Mutating a minibinder against a phosphotransferase system EIIB protein

The target was a phosphotransferase system EIIB component type 2/3 domain-containing protein.

Target sequence: MAEGKLILCVCGGGINTSLNAKNKINEYLSEQGIHDVEVIHAMIGDINPYRGRPNMVVVWMTQIDPTFDAPGVQGMSFVIGSKKAKAQLCEQIVQKLNEVCGG

Starting minibinder, 72 residues: SEFRIRRVLRKFLKKNIEEGISPDEVIEDIFSNLRGEGMGITPKNVAKFMKSFPFDNEKDFEEFIKEMEKLQ

Predicted complex (target, then binder):
């Protein structure tokens, strides 16, 4: 099934930036016909259960936590970047997810 | 002067961010990124961070940069 592939969007105290990133990524995935990837959002204080999880890419709206052992991207373009920058970021995220998932 | 930086950011962000997102939430994420890099919250550092993103409205962004430079 689609289980095992995860994109985790992380914000600081304001939840809506990571929610916006999640929504934009889901729109991109749908447009690309990708249906086996779960996208979730969380505040930085709630991400510890995801530490060490395989098959995951993190989209950081706040400062990147270098101790979080998963590939990540800086995600601020989802809220402040151009339409083109958002599309390029989605492409980067999917590419990183495929790499970490072996494929 | 952080107050002045926030005012300039708020003015730009009100016109240039996704609907339903508070400019203040974006500002806090911007500041968090700068602090994570060990950078102070200064007009120069904020402008440098914002220049790393291409924006659709280049005129608004040029005005934002000029206003930020005036705070130097």
């Amino acid at each position: 099934m689609a289980e095992g592939k995860l994109i985790l969007c992380v914000c600081g105290g304001g939840i809506n930036t990571s929610l916006n990133a999640k929504n934009k990524i889901n729109e991109y995935l749908s447009e690309q016909g990708i249906h086996d990837v779960e996208v979730i959002h969380a505040m930085i204080g709630d991400i510890n259960p995801y530490r060490g999880r395989p098959n995951m890419v993190v989209v950081w709206m706040t400062q990147i936590d270098p101790t979080f052992d998963a590939p990540g991207v800086q995600g601020m373009s989802f809220v402040i970047g151009s339409k083109k920058a958002k599309a390029q970021l989605c492409e980067q995220i999917v590419q990183k997810l495929n790499e970490v998932c072996g494929g | 002067s952080e107050f002045r930086i926030r005012r300039v950011l708020r003015k730009f962000l009100k016109k240039n961010i996704e609907e339903g997102i508070s400019p203040d939430e974006v500002i806090e994420d911007i500041f968090s990124n700068l602090r994570g890099e060990g950078m102070g919250i200064t007009p120069k550092n904020v402008a440098k961070f914002m220049k790393s993103f291409p924006f659709d409205n280049e005129k608004d962004f040029e005005e934002f940069i000029k206003e930020m430079e005036k705070l130097q």

All structures and binding effects here were computed and would need confirming by experiment.

In the first trial, Arg35→Leu, the predicted interaction with the target was preserved. Either side chain, on the binder's second helix, only grazed target Gln63, so there was probably little to gain or lose. The starting design was kept.

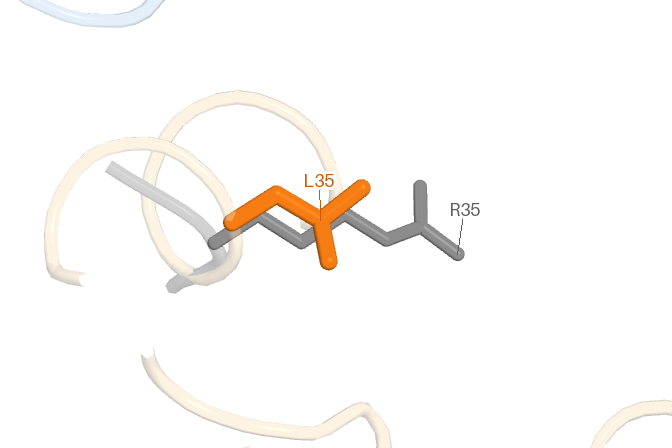
Arg35→Leu, with the old side chain gray and the new one orange; target residues, blue in the close-ups, are too distant to appear here. Throughout, dashed lines are the polar contacts of just the one model drawn; the text goes by what most predictions agree on, which may be fewer bonds.

The binder loop mutations Pro54→His and Phe55→Leu were together predicted to be affinity-neutral. His54 retained the backbone hydrogen bond with target Ser82 and added another, while Leu55 lay against target Ile80 as phenylalanine had. Neither was carried forward.

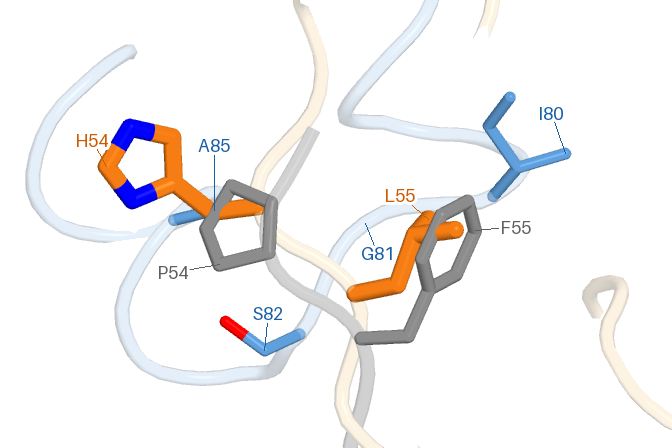
Pro54→His and Phe55→Leu beside target Ile80, Gly81, Ser82 and Ala85.

With Val26→Phe and Ile30→Gly in the second helix, the modelled interaction was undisturbed. The ring reached a hydrophobic patch of target Met76, Val79 and Ile80, but binder Met50 lost its contact with Ile80. Gains and losses may have cancelled, and the starting design stayed.

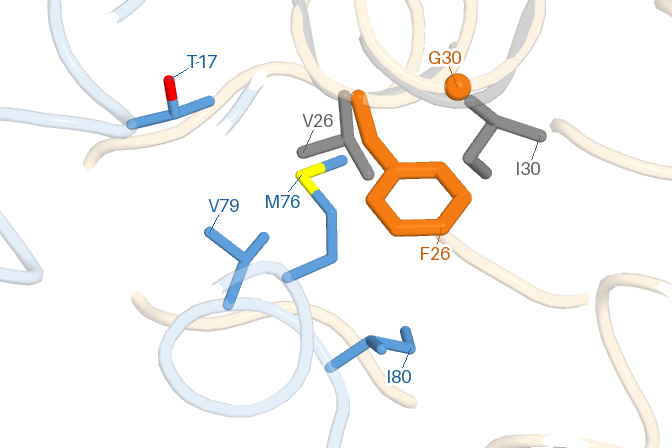
Val26→Phe and Ile30→Gly with target Thr17, Met76, Val79 and Ile80.

Against the best design so far, the binder's Asn16→Gln variant ranked about equally for predicted binding. This loop position remained at the fringe, near target Val79. Binder Glu18 traded its salt bridge with target Lys86 for a hydrogen bond to target Asn20, and the mutation was set aside.

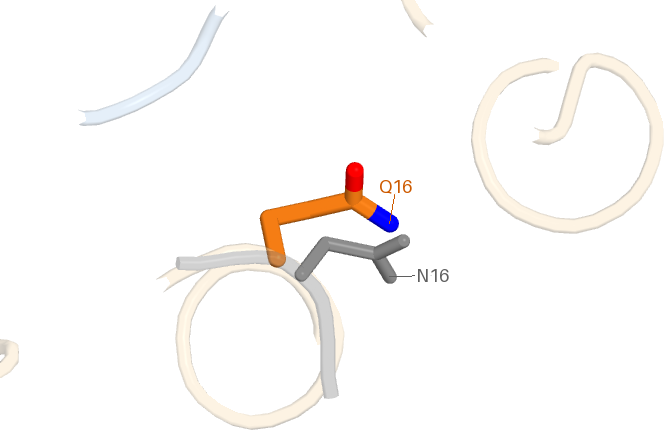
The binder's Asn16→Gln, with no target residue near enough to draw.

In the modelled complex, the Pro54→Glu variant bound more favorably than the starting design and became the best design so far. Glu54 kept the backbone hydrogen bond with target Ser82 and rested on that serine instead of Ala85. Farther away, binder Ile30 met target Met76 and binder Asn33 bonded to target Gln74, so part of the benefit may have been indirect.

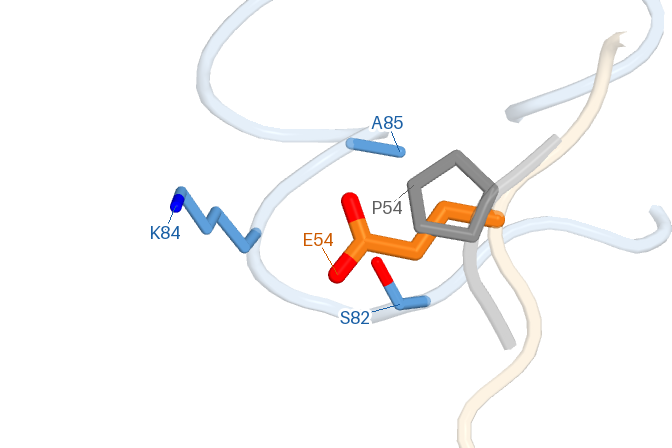
Pro54→Glu beside target Ser82, Lys84 and Ala85.

In the variant combining Ile17→Lys, Asp29→Ala and Gly36→Asn, the computed interaction was preserved. Lys17 loosened a loop contact with target Val79, and Ala29, in the second helix, gave up hydrogen bonds to target Gly12 and Thr17. New contacts, including binder Asn36 against target Gln63, may have compensated. The set was not kept.

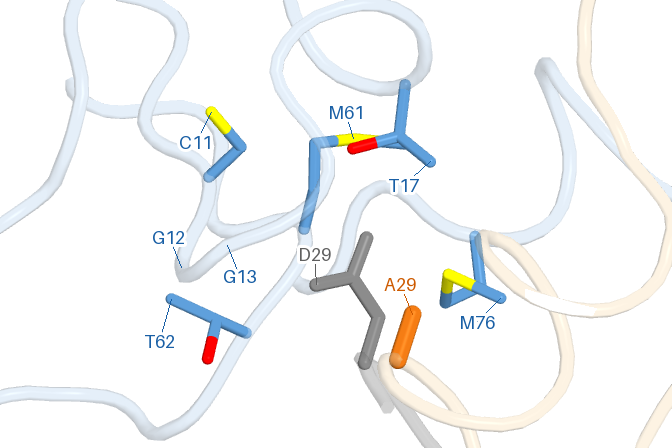
Asp29→Ala among target Gly12, Thr17, Met61 and Met76.

The loop mutations Glu18→Ser and Phe55→Val were jointly predicted to enhance affinity, and both were carried forward. Binder Glu18 had formed salt bridges with target Lys24 and Lys86; the short serine instead bonded to the backbone of target Phe78, keeping the backbone bond with Val79. Exposed salt bridges often contribute little, which might explain why they were dispensable. Val55 largely withdrew from target Ile80, and binder Glu54 gained a side-chain hydrogen bond to target Ser82. Neither mutation was tested alone.

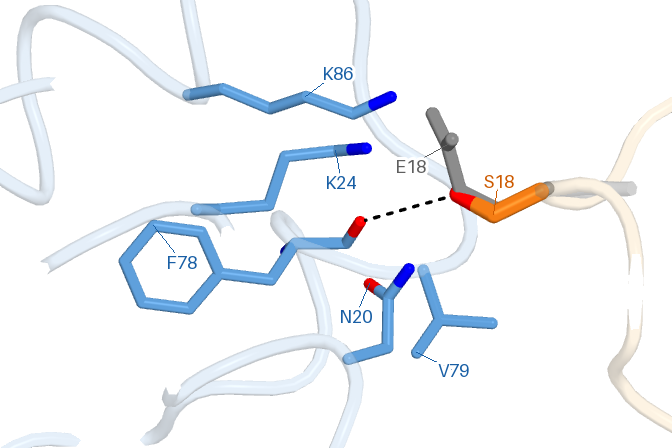
Glu18→Ser with target Asn20, Lys24, Phe78, Val79 and Lys86.

With Asp29→Leu, Ser32→Asn and Lys48→Glu, the predicted interaction was severely undermined. Leu29 could not make aspartate's hydrogen bonds to target Gly12 and Thr17, and Asn32 lost serine's bonds to target Thr62 and Gln63. Position 48, on the third helix, had no lasting contact either way. Since a variant with Ala29 had been tolerated, leucine's bulk or the combined polar losses seemed likelier causes than the missing aspartate alone.

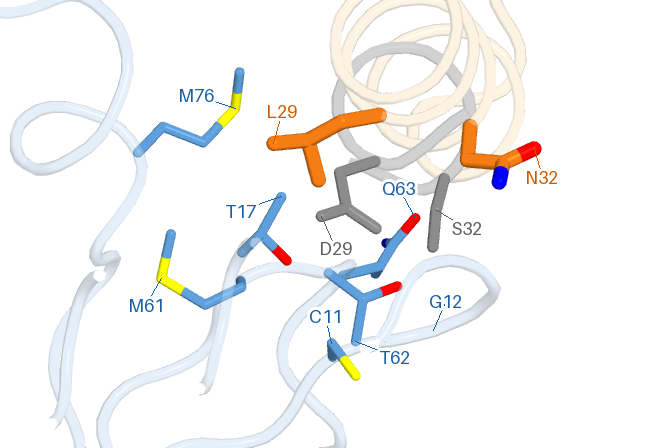
Asp29→Leu and Ser32→Asn near target Gly12, Thr17, Thr62, Gln63 and Met76.

Compared with the best design so far, the variant carrying Ser18→Tyr, Asp29→Gln and Gly36→Leu ranked far lower for predicted binding. All three residues grew, and two had been hydrogen bonding to the target. No reliable bound arrangement emerged, so the contacts could not explain the result.

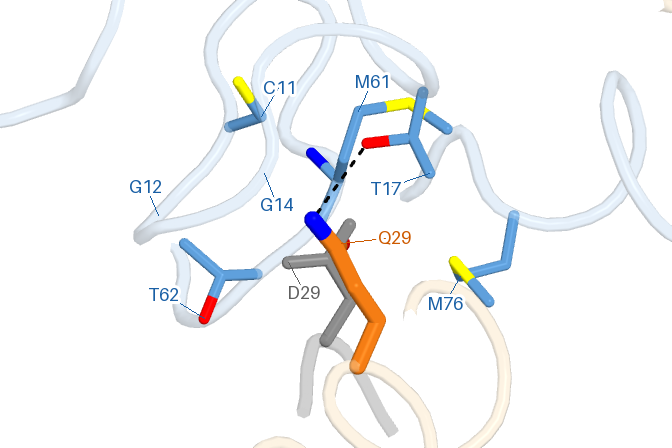
Asp29→Gln with target Gly12, Thr17, Met61, Thr62 and Met76.

In the computed complex, the Glu28→Arg and Asn33→Gln variant bound less favorably than the best design so far. Along the second helix, Arg28 reached target Gly13, and Gln33 kept the hydrogen bonds to target Met61 and Gln74 while adding packing. However, binder Ser32 lost its packing against target Thr62 and its bond to Gln63, which perhaps outweighed those gains.

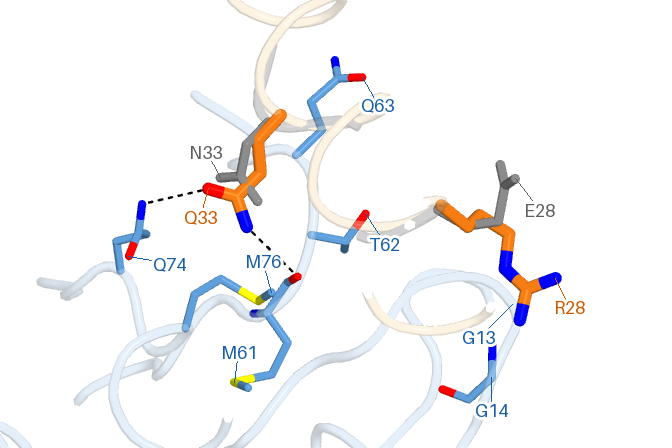
Glu28→Arg and Asn33→Gln near target Gly13, Met61, Thr62 and Gln74.

In the Phe49→Tyr variant, the predicted interaction was weakened. This third-helix residue skimmed target Gln74 before and Met76 afterward. Binder Glu54 lost its side-chain bond to target Ser82, but the local contacts gave no clear reason why an added hydroxyl should hurt.

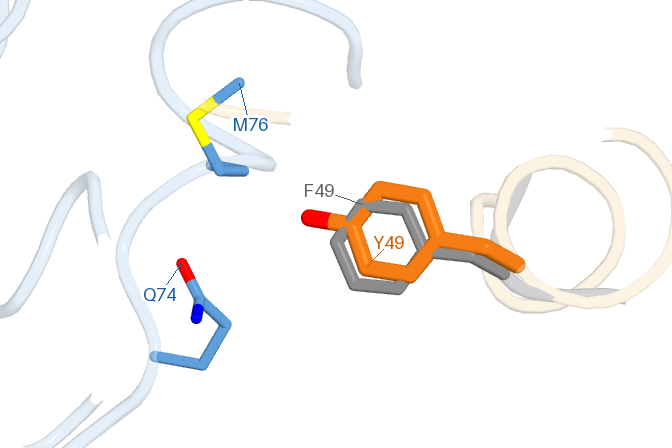
Phe49→Tyr near target Gln74 and Met76.

Together, Glu28→Arg, Asp29→Glu and Asn33→Gln were predicted to enhance affinity, and all three were kept. The outer two had been unfavorable as a pair on the same parent, so Glu29 made the difference in this setting. One methylene longer than aspartate, it still bonded to the backbone of target Gly12 but reached Thr62 instead of Thr17. Binder Ser32 let go of that same Thr62, suggesting that glutamate took over its role. Binder Phe53 also met target Gln74.

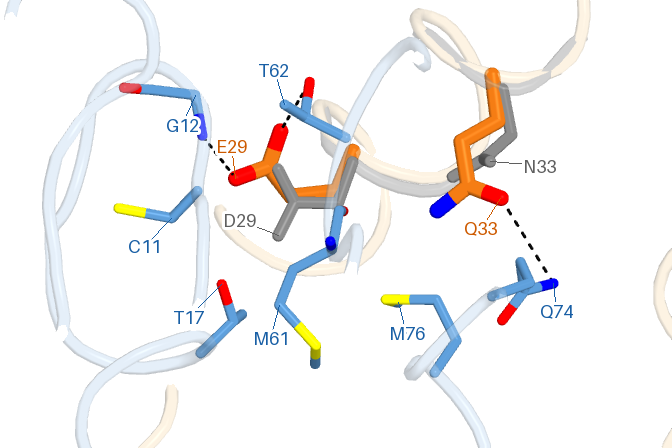
Asp29→Glu and Asn33→Gln among target Gly12, Thr17, Met61, Thr62 and Gln74.

Glu54→Gly greatly undermined the modelled interaction. The backbone bond with target Ser82 survived, but the side-chain bond vanished. Glycine may also have made the loop more flexible and costlier to order, since proline and histidine had earlier served without that side-chain bond.

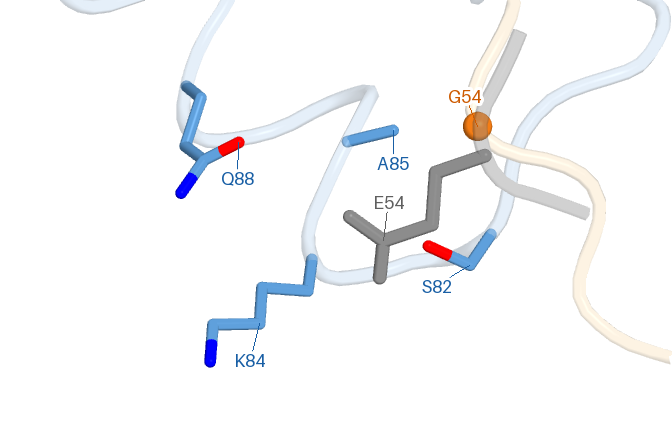
Glu54→Gly beside target Ser82, Lys84, Ala85 and Gln88.

Set against the best design so far, the Glu25→Asp and Glu54→Leu variant ranked far lower for predicted binding. From the second helix, binder Glu25 had bonded to the backbone of target Ile15 and Asn16, and to the Asn16 side chain. These residues begin a helix, where free amide groups welcome a carboxylate. Aspartate apparently fell short, retaining only contact with target Gly14. Leu54 also lost the side-chain bond to target Ser82, so the blame could not be apportioned.

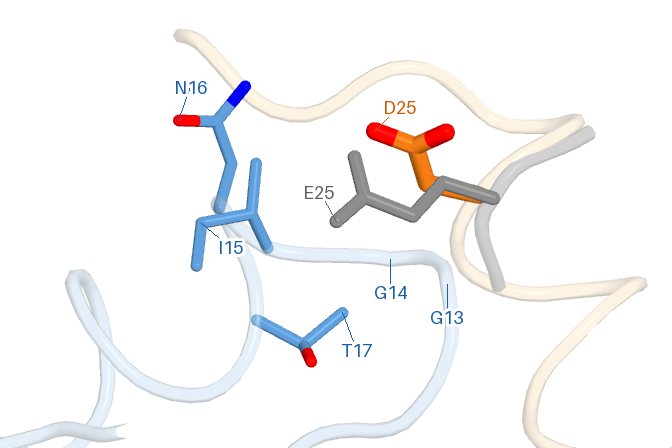
Glu25→Asp facing target Gly14, Ile15, Asn16 and Thr17.

As modelled, the Val26→Met variant bound less favorably than the best design so far. Methionine added target Met76 to valine's contacts with Val79 and Ile80. Meanwhile, binder Glu29 lost contact with target Met76, and binder Gln33 lost its hold on target Met61 and Thr62. The extra packing seemed to come at its neighbors' expense.

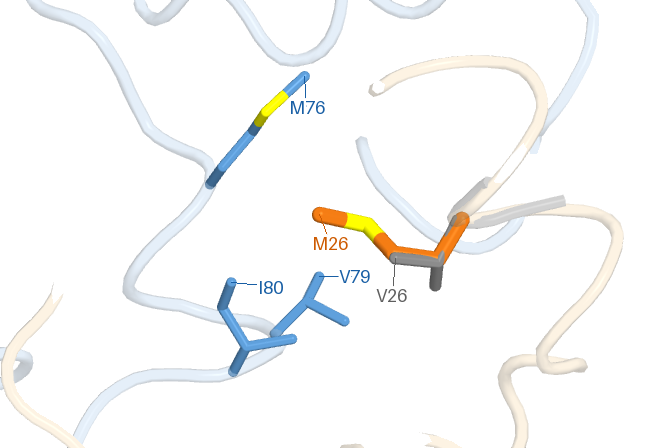
Val26→Met against target Met76, Val79 and Ile80.

In the Ile21→Val variant, the predicted interaction was strengthened, and the mutation was retained. One carbon smaller, this loop residue still touched target Asn20 and Val79 but released Asn16 and Thr17. Binder Ser18 now nestled against target Val79, so the trimming may have let the loop seat better.

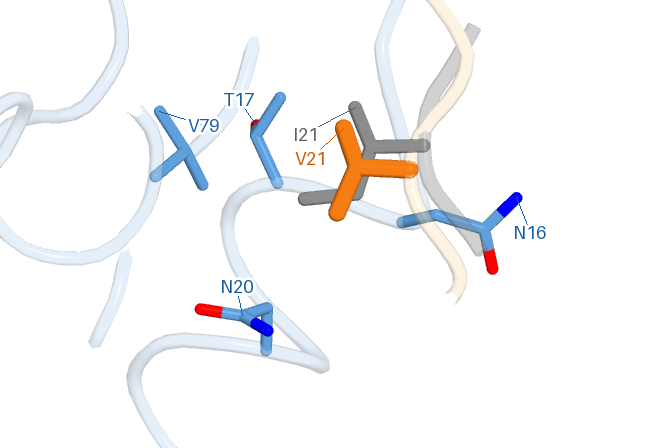
Ile21→Val with target Asn16, Thr17, Asn20 and Val79.

The combination of Glu19→Tyr, Glu25→Met and Asp56→Glu was predicted to reduce affinity sharply. In the binder's loops, position 19 stayed marginal to target Asn20, and Glu56 kept contact with target Ser82 while bonding to the Lys83 backbone. Met25 lost all of glutamate's hydrogen bonds to target Ile15 and Asn16, making it the likeliest cause, though it was not tested alone.

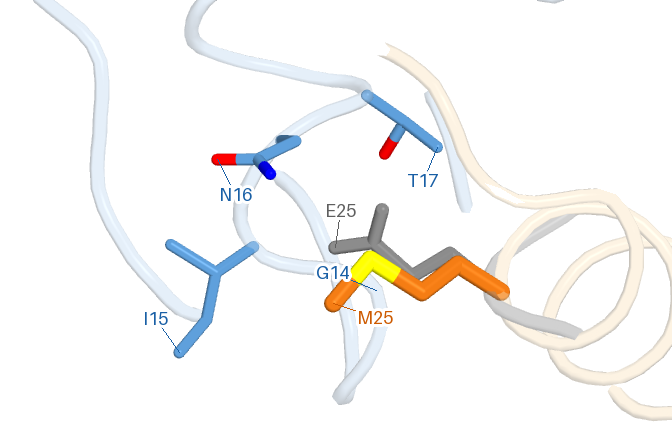
Glu25→Met facing target Gly14, Ile15, Asn16 and Thr17.

With Val21→Met, the computed interaction was undermined. Methionine regained the contacts with target Asn16 and Thr17 that isoleucine had made, and binder Ser18 lost its packing against target Val79. Both larger residues thus fared worse than valine despite touching more of the target, which suggested limited room.

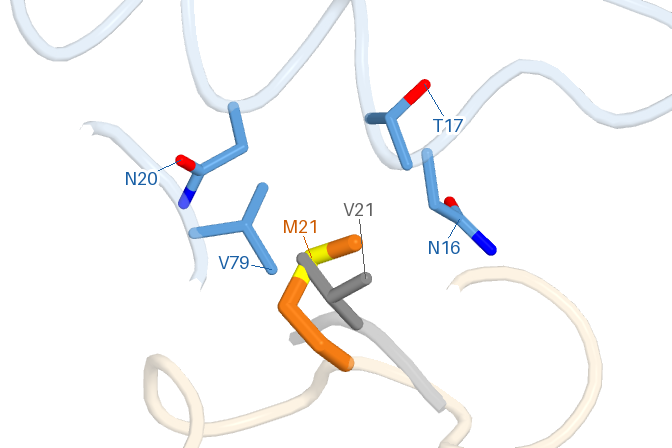
Val21→Met with target Asn16, Thr17, Asn20 and Val79.

Relative to the best design so far, Glu25→Arg ranked far lower for predicted binding. Arginine leaned on target Asn16 but made none of glutamate's hydrogen bonds, and binder Arg28 and Glu29 lost contacts with the target's glycine-rich loop. New bonds elsewhere did not compensate. This single mutation supported the idea that the start of the target helix needed a hydrogen-bond acceptor, which arginine's positive side chain cannot supply.

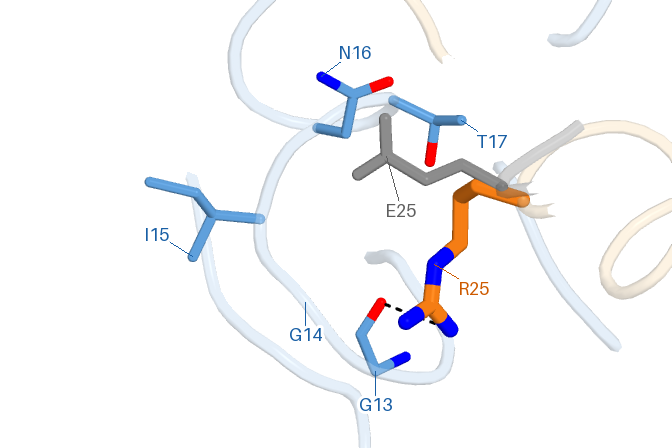
Glu25→Arg facing target Gly13, Gly14, Ile15 and Asn16.

The best design overall carried Glu18→Ser, Ile21→Val, Glu28→Arg, Asp29→Glu, Asn33→Gln, Pro54→Glu and Phe55→Val. Its predicted binding was far better than that of the starting design, and its interface was modelled with confidence.

Final sequence: SEFRIRRVLRKFLKKNISEGVSPDEVIREIFSQLRGEGMGITPKNVAKFMKSFEVDNEKDFEEFIKEMEKLQ

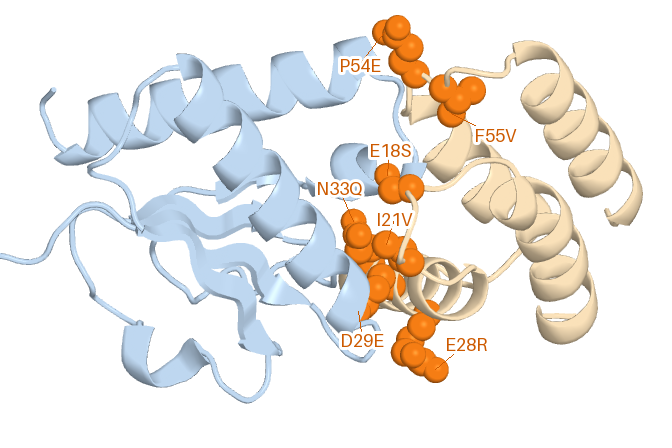
The final complex, with the target pale blue, the binder pale orange and the side chains that differ from the start as orange spheres.

The predictions favored a binder that offered two glutamates to the target's Gly12–Asn16 segment: Glu25 at the start of the helix, and Glu29 spanning the glycine backbone and target Thr62. Binder Arg28, against target Gly13, and Gln33, bonded to target Met61 and Gln74, were favored only in company with Glu29. In the binder's loops, the preferred design had a small polar Ser18 at the backbone of target Phe78 and Val79, a compact hydrophobic Val21, and Glu54 holding target Ser82 through both backbone and side chain. Binder Met50 and Phe53, never varied, supplied hydrophobic cover around target Ile80.

The predictions argued against shortening, neutralizing or reversing the charge of binder Glu25, and against glycine at 54, tyrosine at 49 or methionine at 21 or 26. Added bulk generally did less for modelled binding than polar side chains long enough to reach the target's backbone.